Changing a minibinder against a bacterial HIRAN domain

The target was a bacterial HIRAN domain-containing protein, possibly just one domain of it.

Target sequence: MKGQQITNIRKAVCIMANELKKLGYSMSAAFKKAWGRIKNSMTVRATGVSFGNRQEILQFIAKFKREDLYITLEREQANIIDCNAIRVIVHIKPLQKKAFIGYIPKGLSNELAKVIDKGLSVKADLLGVIGGYAYKENYGALLNIAI

Starting binder, 94 residues: GEDELEAEADRLKDLAARSPPSERARYLERVVDVVRRLSPERKLRLMGTLLSAFAGFADDPGPSGERPTPEERRAILTIADRLWDAIMEAQDRR

Co-folded model of the target and the binder:
């Protein structure tokens, strides 16, 4: 549990720092800024990524540069099983297409649904597609969520 | 049969991979034509592999290291958009 959480945080910081280096920040400045950002947000993996065509979509978007993709969140209020469900939608700018890739984890979505229902902004960033190595078919999406 | 169609799509994909970026689009258009003739089940199984390959062809250098031009990239992504529609339309049956 603790080791998995630390791994996710370190991966998120590295991803953000690399993006900042592309914008011209020094290595030390990029890491310092990325850590500050992580302290004020949550890093999570999308859930439900194995159903339908979501694995194929994740495999596809893994080939795109970060700047070609963005995330929106969609409340699924009519979800009979979980009325707090929040869909993760990836947008592929060069194709002007969007696709449903999974859900915000239940614990977090219970709190985020309240924020969204009050009309407050929630920022979601795709930090990267994870998994899909060699013989494994498990693609996942690592997200950073900020209120 | 569908096995022969999949083999043809793979052959065309391999030809595109061995070609300069300027020549990729014509092979990839033929991949889309072959995929359209596949069953919805076969389209879904190939979706990740084929779409990922098309995305790579839009950005990856050719055999001599030449990068796709913006026009070449746009052409390949237009074809990828058509592949997306062909696959996704089959999944949205009523």
């Amino acid at each position: 549990m603790k080791g998995q959480q630390i791994t996710n945080i370190r991966k998120a910081v590295c991803i953000m720092a690399n993006e900042l280096k592309k914008l011209g920040y020094s290595m030390s400045a990029a890491f310092k800024k990325a850590w500050g950002r992580i302290k004020n947000s949550m890093t999570v993996r999308a859930t439900g990524v194995s159903f339908g065509n979501r694995q194929e979509i994740l495999q596809f978007i893994a080939k795109f540069k970060r700047e070609d993709l963005y995330i929106t969140l969609e409340r699924e209020q009519a979800n009979i099983i979980d009325c707090n469900a929040i869909r993760v939608i990836v947008h592929i700018k060069p194709l002007q297409k969007k696709a449903f890739i999974g859900y915000i984890p239940k614990g977090l979505s219970n709190e985020l649904a309240k924020v969204i229902d009050k009309g407050l902004s929630v920022k979601a960033d795709l930090l990267g597609v994870i998994g899909g190595y060699a013989y494994k078919e498990n693609y996942g999406a690592l997200l950073n969520i900020a209120i | 049969g569908e096995d022969e169609l999949e083999a043809e799509a793979d052959r065309l994909k391999d030809l595109a991979a061995r070609s300069p970026p300027s020549e990729r689009a014509r092979y990839l258009e033929r991949v889309v034509d072959v995929v359209r003739r596949l069953s919805p089940e076969r389209k879904l199984r190939l979706m990740g592999t084929l779409l990922s390959a098309f995305a790579g062809f839009a950005d990856d250098p050719g055999p001599s290291g030449e990068r796709p031009t913006p026009e070449e990239r746009r052409a390949i992504l237009t074809i990828a958009d058509r592949l997306w529609d062909a696959i996704m339309e089959a999944q949205d049956r009523r």

The site combined a helical stretch of the target, including E56, F60 and F64, with strand residues I92, K97 and A99. The binder's third helix lay against the helical stretch, while its fourth reached the strands and formed salt bridges to target D68 and K97. No binder here was made or assayed, and all structures and binding effects were computed.

At each step, the parent sequence was the best design so far, and changes are named by binder position.

Step 1. K13R/L44K against the target: predicted favorable. Position 13, in the first helix, had no steady target contact with either side chain. In the third helix, L44 had rested against target N53 and E56, whereas K44 hydrogen-bonded to the backbone of target G52. Binder M47 also gained contact with N53. Lysine plausibly suited this polar patch, although the pair did not separate the two effects. Both changes entered the parent sequence.

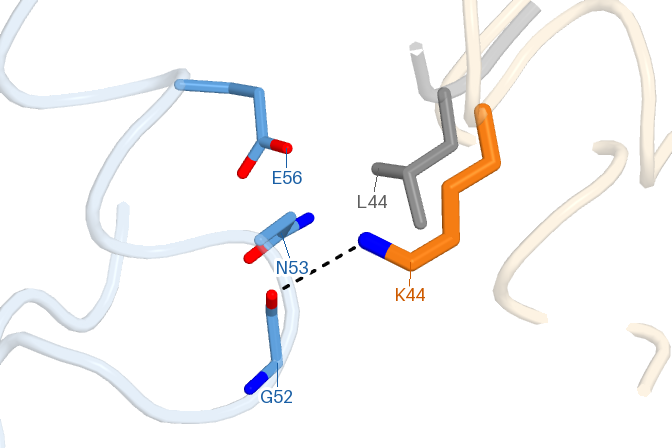
L44K near target G52, N53 and E56, with the old side chain gray, the new one orange and target residues blue. Each close-up shows one of several predicted models, with close polar atoms joined by dashes; the text counts only contacts that most of the models share.

Step 2. The W84V change seemed to hurt predicted binding badly. From the fourth helix, W84 had spanned target I57, F60, I92, K97 and A99, and with valine no reliable pose emerged. A small branched side chain probably could not cover the broad, mostly nonpolar surface beneath the indole ring. W84 stayed.

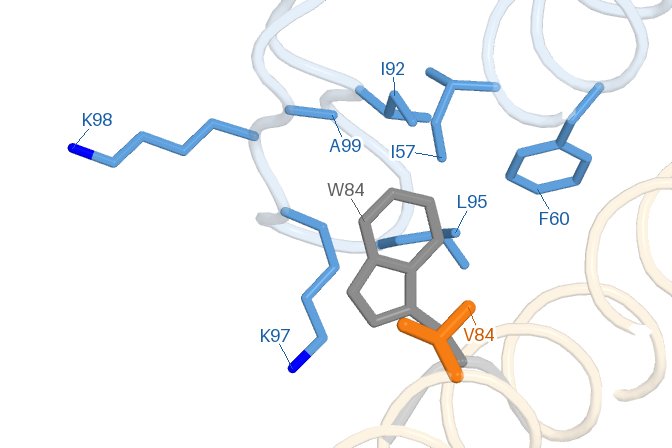
W84V, overlaid on the parent pose, with target I57, F60, I92, L95, K97, K98 and A99.

Step 3. Honestly, the A55V mutant looked like a big step backward in the model. A55, in the third helix, had sat against target F60 and K63, and the variant could not be placed with confidence. Two extra methyl groups may have crowded this spot, and beta-branching also suits helices less well. Alanine was retained.

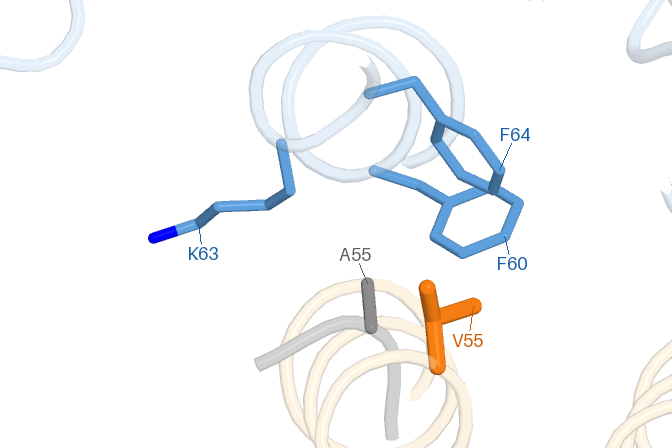
A55V beside target F60, K63 and F64.

Step 4. Of the parent sequence and the S52D variant, the better predicted binder was the parent, by far. S52, in the third helix, had touched target Q59, while aspartate left the binding mode uncertain. One possible reason was the cost of shedding water from a carboxylate near target F60. The change was dropped.

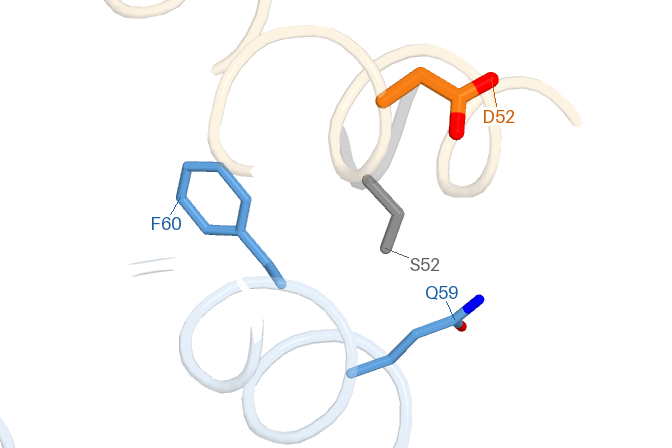
S52D, overlaid on the parent pose, with target Q59 and F60.

Step 5. A55G/W84Y against the target: predicted strongly unfavorable. No trustworthy pose remained. Glycine removed the methyl group that had met target F60 and K63 and may have loosened the helix. Tyrosine offered a smaller, more polar ring to the surface W84 had covered. Either change or both could have been responsible, and neither was kept.

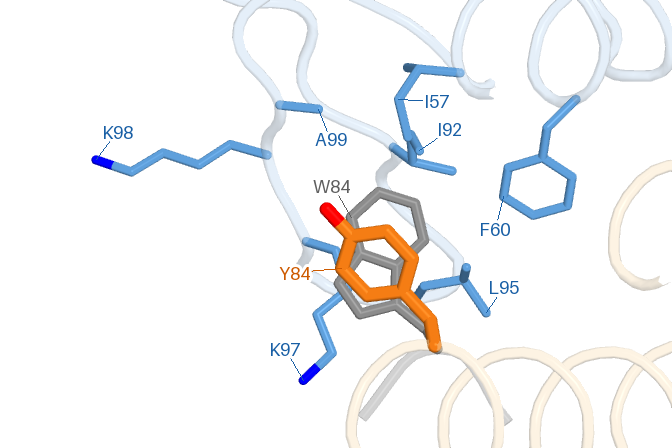
W84Y, overlaid on the parent pose, with target I57, F60, I92, L95, K97, K98 and A99.

Step 6. The L77F change seemed to help in the prediction. L77, in the fourth helix, had reached only target F64, whereas phenylalanine also met P94 and L95. The larger ring appeared to cover more of this hydrophobic patch. F77 joined the parent sequence.

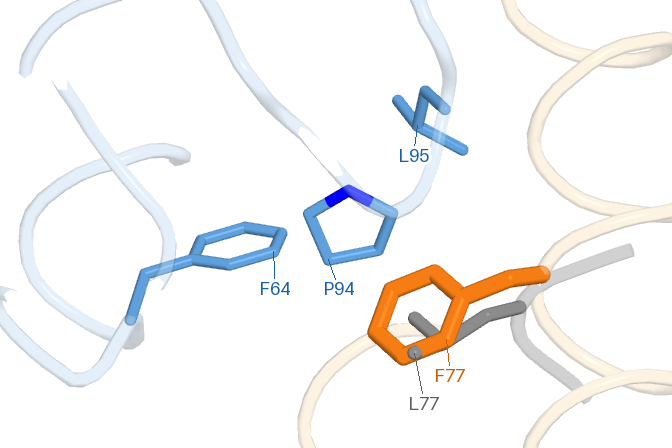
L77F with target F64, P94 and L95.

Step 7. Honestly, the K44L mutant looked like a step backward for predicted binding. K44 had by now paired its hydrogen bond to target G52 with a salt bridge to E56. Leucine traded both for simple packing against N53 and E56, and binder M47 lost N53. This reversal isolated position 44 and suggested that lysine had contributed to the earlier gain. K44 remained.

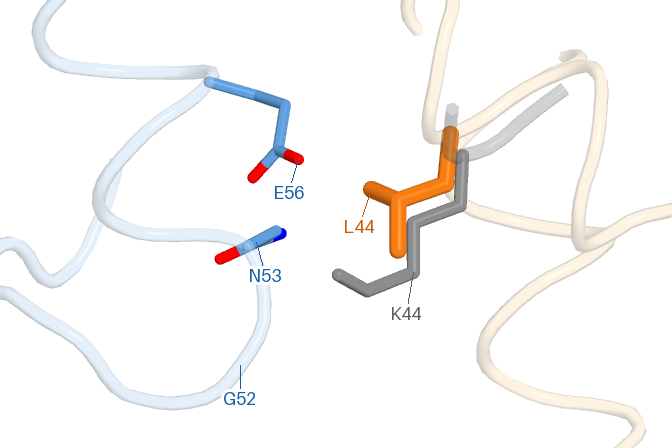
K44L near target G52, N53 and E56.

Step 8. Between the parent sequence and the F77A variant, the model greatly preferred the parent. F77 had covered target F64, P94 and L95, and alanine gave no dependable pose. A lone methyl group was presumably too short to reach across that patch. The parent sequence stood.

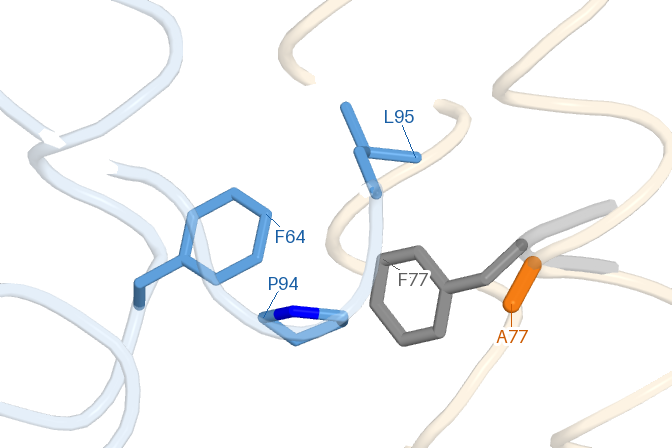
F77A, overlaid on the parent pose, with target F64, P94 and L95.

Step 9. D81A against the target: computed to be favorable. In the fourth helix, D81 had formed a salt bridge with target K97. Alanine gave that up and nestled against target L95. Binder W84 also gained L95, while both it and M47 lost I57. Nonpolar contact beside L95 was apparently worth more than this charge pair, perhaps because binder D85 could also pair with K97. A81 was carried forward.

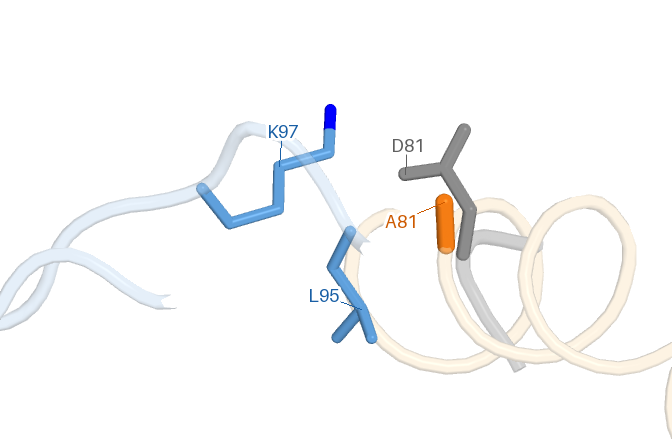
D81A with target L95 and K97.

Step 10. The F77P change seemed to do heavy damage to modelled binding. Proline lost target F64 and only grazed P94 and L95. Binder A55 also lost F64, and the salt bridge from R73 to target D68 disappeared, though M47 and A55 picked up other contacts. Proline lacks a backbone NH, so it may have distorted the fourth helix as well as uncovering the patch. F77 stayed.

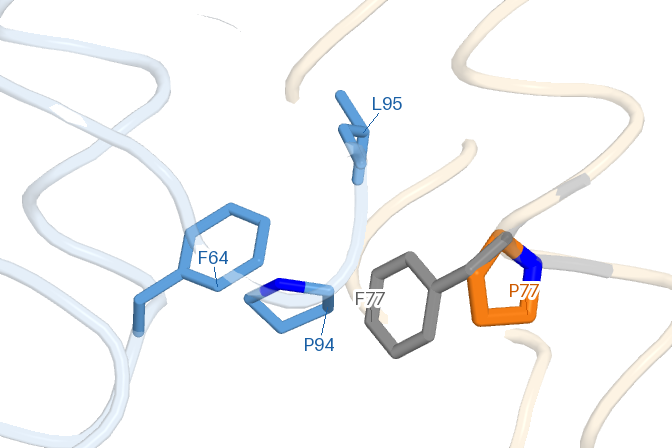
F77P with target F64, P94 and L95.

Step 11. Honestly, the D85R mutant looked like a setback in the prediction. D85, in the fourth helix, had made a salt bridge with target K97. Arginine put a positive charge beside that lysine, and binder A81 lost contact with L95. Swapping attraction for repulsion was the likely cause. Aspartate was kept.

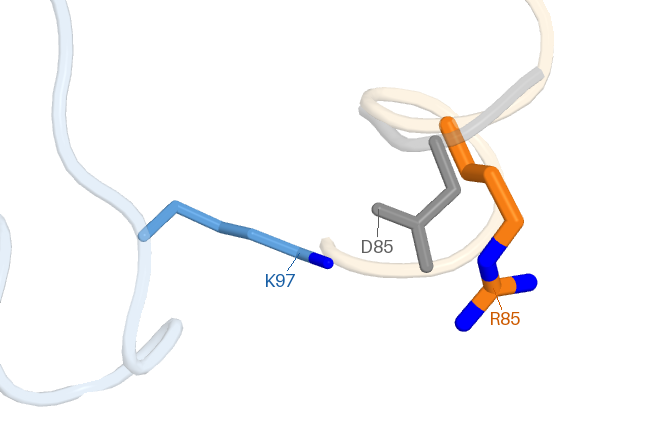
D85R beside target K97.

Step 12. Of the parent sequence and the M88Y variant, the stronger predicted binder was the parent. M88, in the fourth helix, had leaned on target I57, and tyrosine kept that contact while adding A99. The contacts did not explain the decline. Methionine remained.

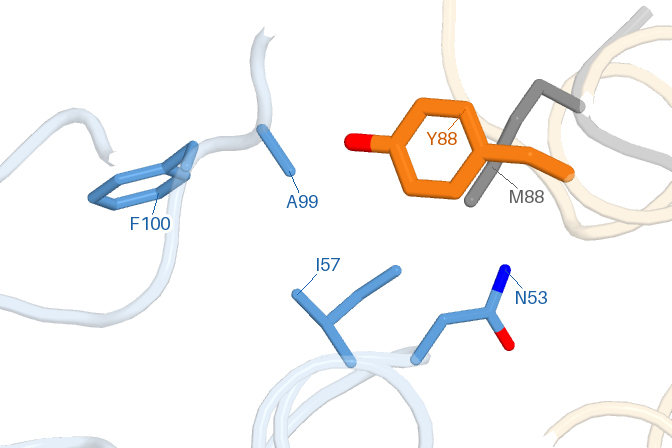
M88Y with target N53, I57, A99 and F100.

Step 13. F77L/I79A against the target: no clear predicted effect. Leucine held target F64 and L95 but lost P94, while position 79, in the same helix, had no steady target contact before or after. Binder A55 gained F60 and K63, and W84 exchanged L95 for I57. These shifts, or I79A itself, may have offset the smaller side chain, so phenylalanine's advantage could have depended on context. The parent sequence was unchanged.

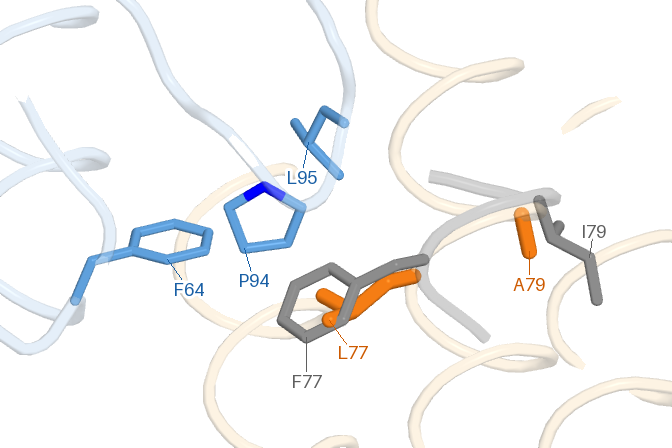
F77L/I79A with target F64, P94 and L95.

Step 14. The L51N change seemed to hurt computed binding. Both side chains touched target F60 from the third helix, but a polar amide was probably a poorer partner for that ring. Binder K44 also lost its salt bridge to E56, while M47 lost N53 and W84 lost L95. Leucine stayed.

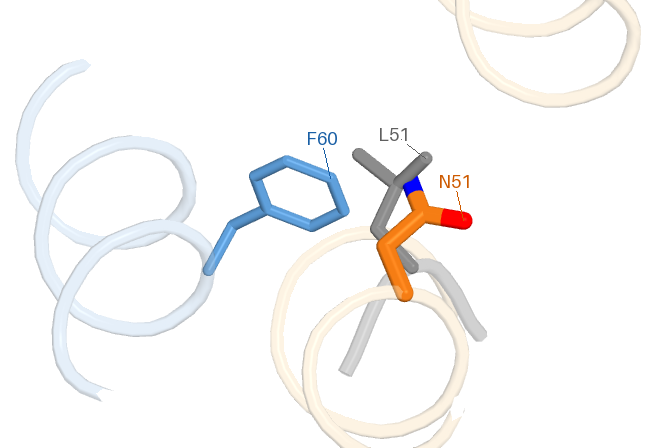
L51N beside target F60.

Step 15. Honestly, the K44Y/L51H mutant looked like a long step backward in the model. Tyrosine lay against target N53 and E56 without lysine's hydrogen bond or salt bridge, and histidine touched K63 as well as F60. The pose shifted, bringing binder M47 and L50 onto F60 and F54 onto F64, while M47 left N53 and E56. Both changes may have contributed, and both were discarded.

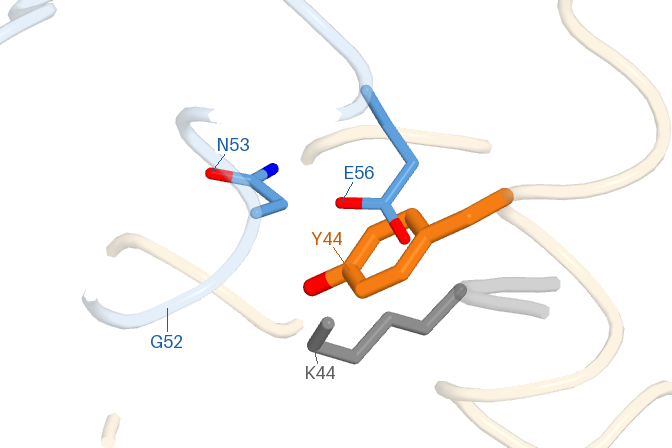
K44Y near target G52, N53 and E56.

Step 16. Of the parent sequence and the M47D/M88Y variant, the parent was much the better predicted binder. M47, in the third helix, had lain against target N53 and E56, but aspartate only brushed E56 and Q59. Y88 met N53 and I57, and binder K44 lost its bonds to G52 and E56. Since M88Y alone had cost less, an acid near E56 probably added to the penalty. Neither change was adopted.

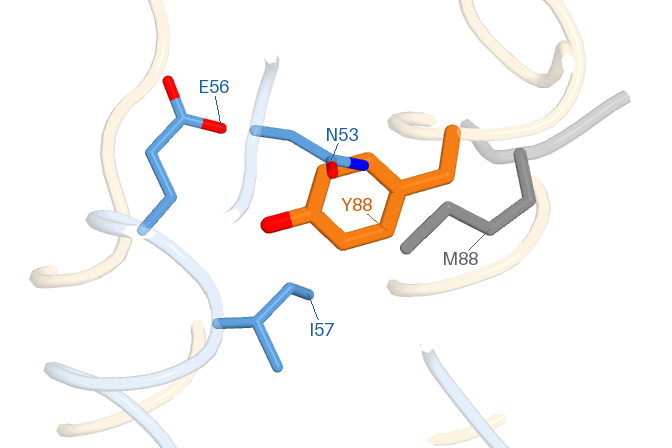
M88Y with target N53, E56 and I57.

The best design was the parent sequence established in step 9, carrying K13R/L44K/L77F/D81A. It was predicted to bind far better than the starting design, with a confidently modelled interface.

Final sequence: GEDELEAEADRLRDLAARSPPSERARYLERVVDVVRRLSPERKKRLMGTLLSAFAGFADDPGPSGERPTPEERRAIFTIAARLWDAIMEAQDRR

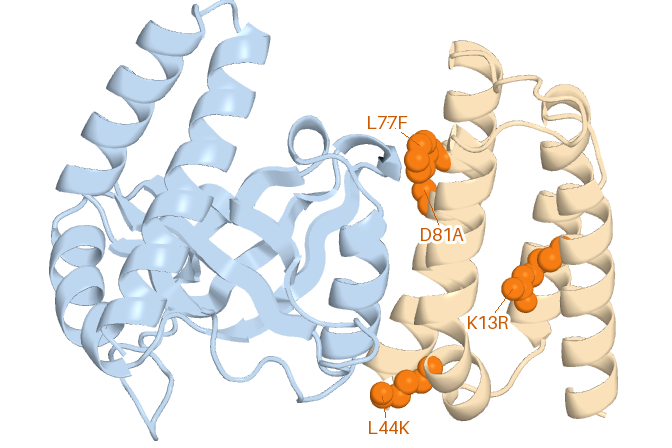
The final complex, with the target pale blue, the binder pale orange and side chains that differ from the start as orange spheres.

The predictions favored a hydrophobic center on the binder. Tryptophan at 84 covered target F60, I92, L95, K97 and A99, while a large nonpolar residue at 77, phenylalanine or possibly leucine, covered the F64 and L95 patch. Leucine at 51 met F60, methionines at 47 and 88 met N53/E56 and I57 respectively, and small residues suited 52, 55 and 81.

Around that center, the predictions favored lysine at 44 for target G52 and E56, and aspartate at 85 for K97. Binder R73 paired with D68 but was never varied. They disfavored valine at 55 or 84, alanine or proline at 77, asparagine at 51, tyrosine at 88, aspartate at 52 or 81, a positive charge facing K97 and, probably, an acid facing E56.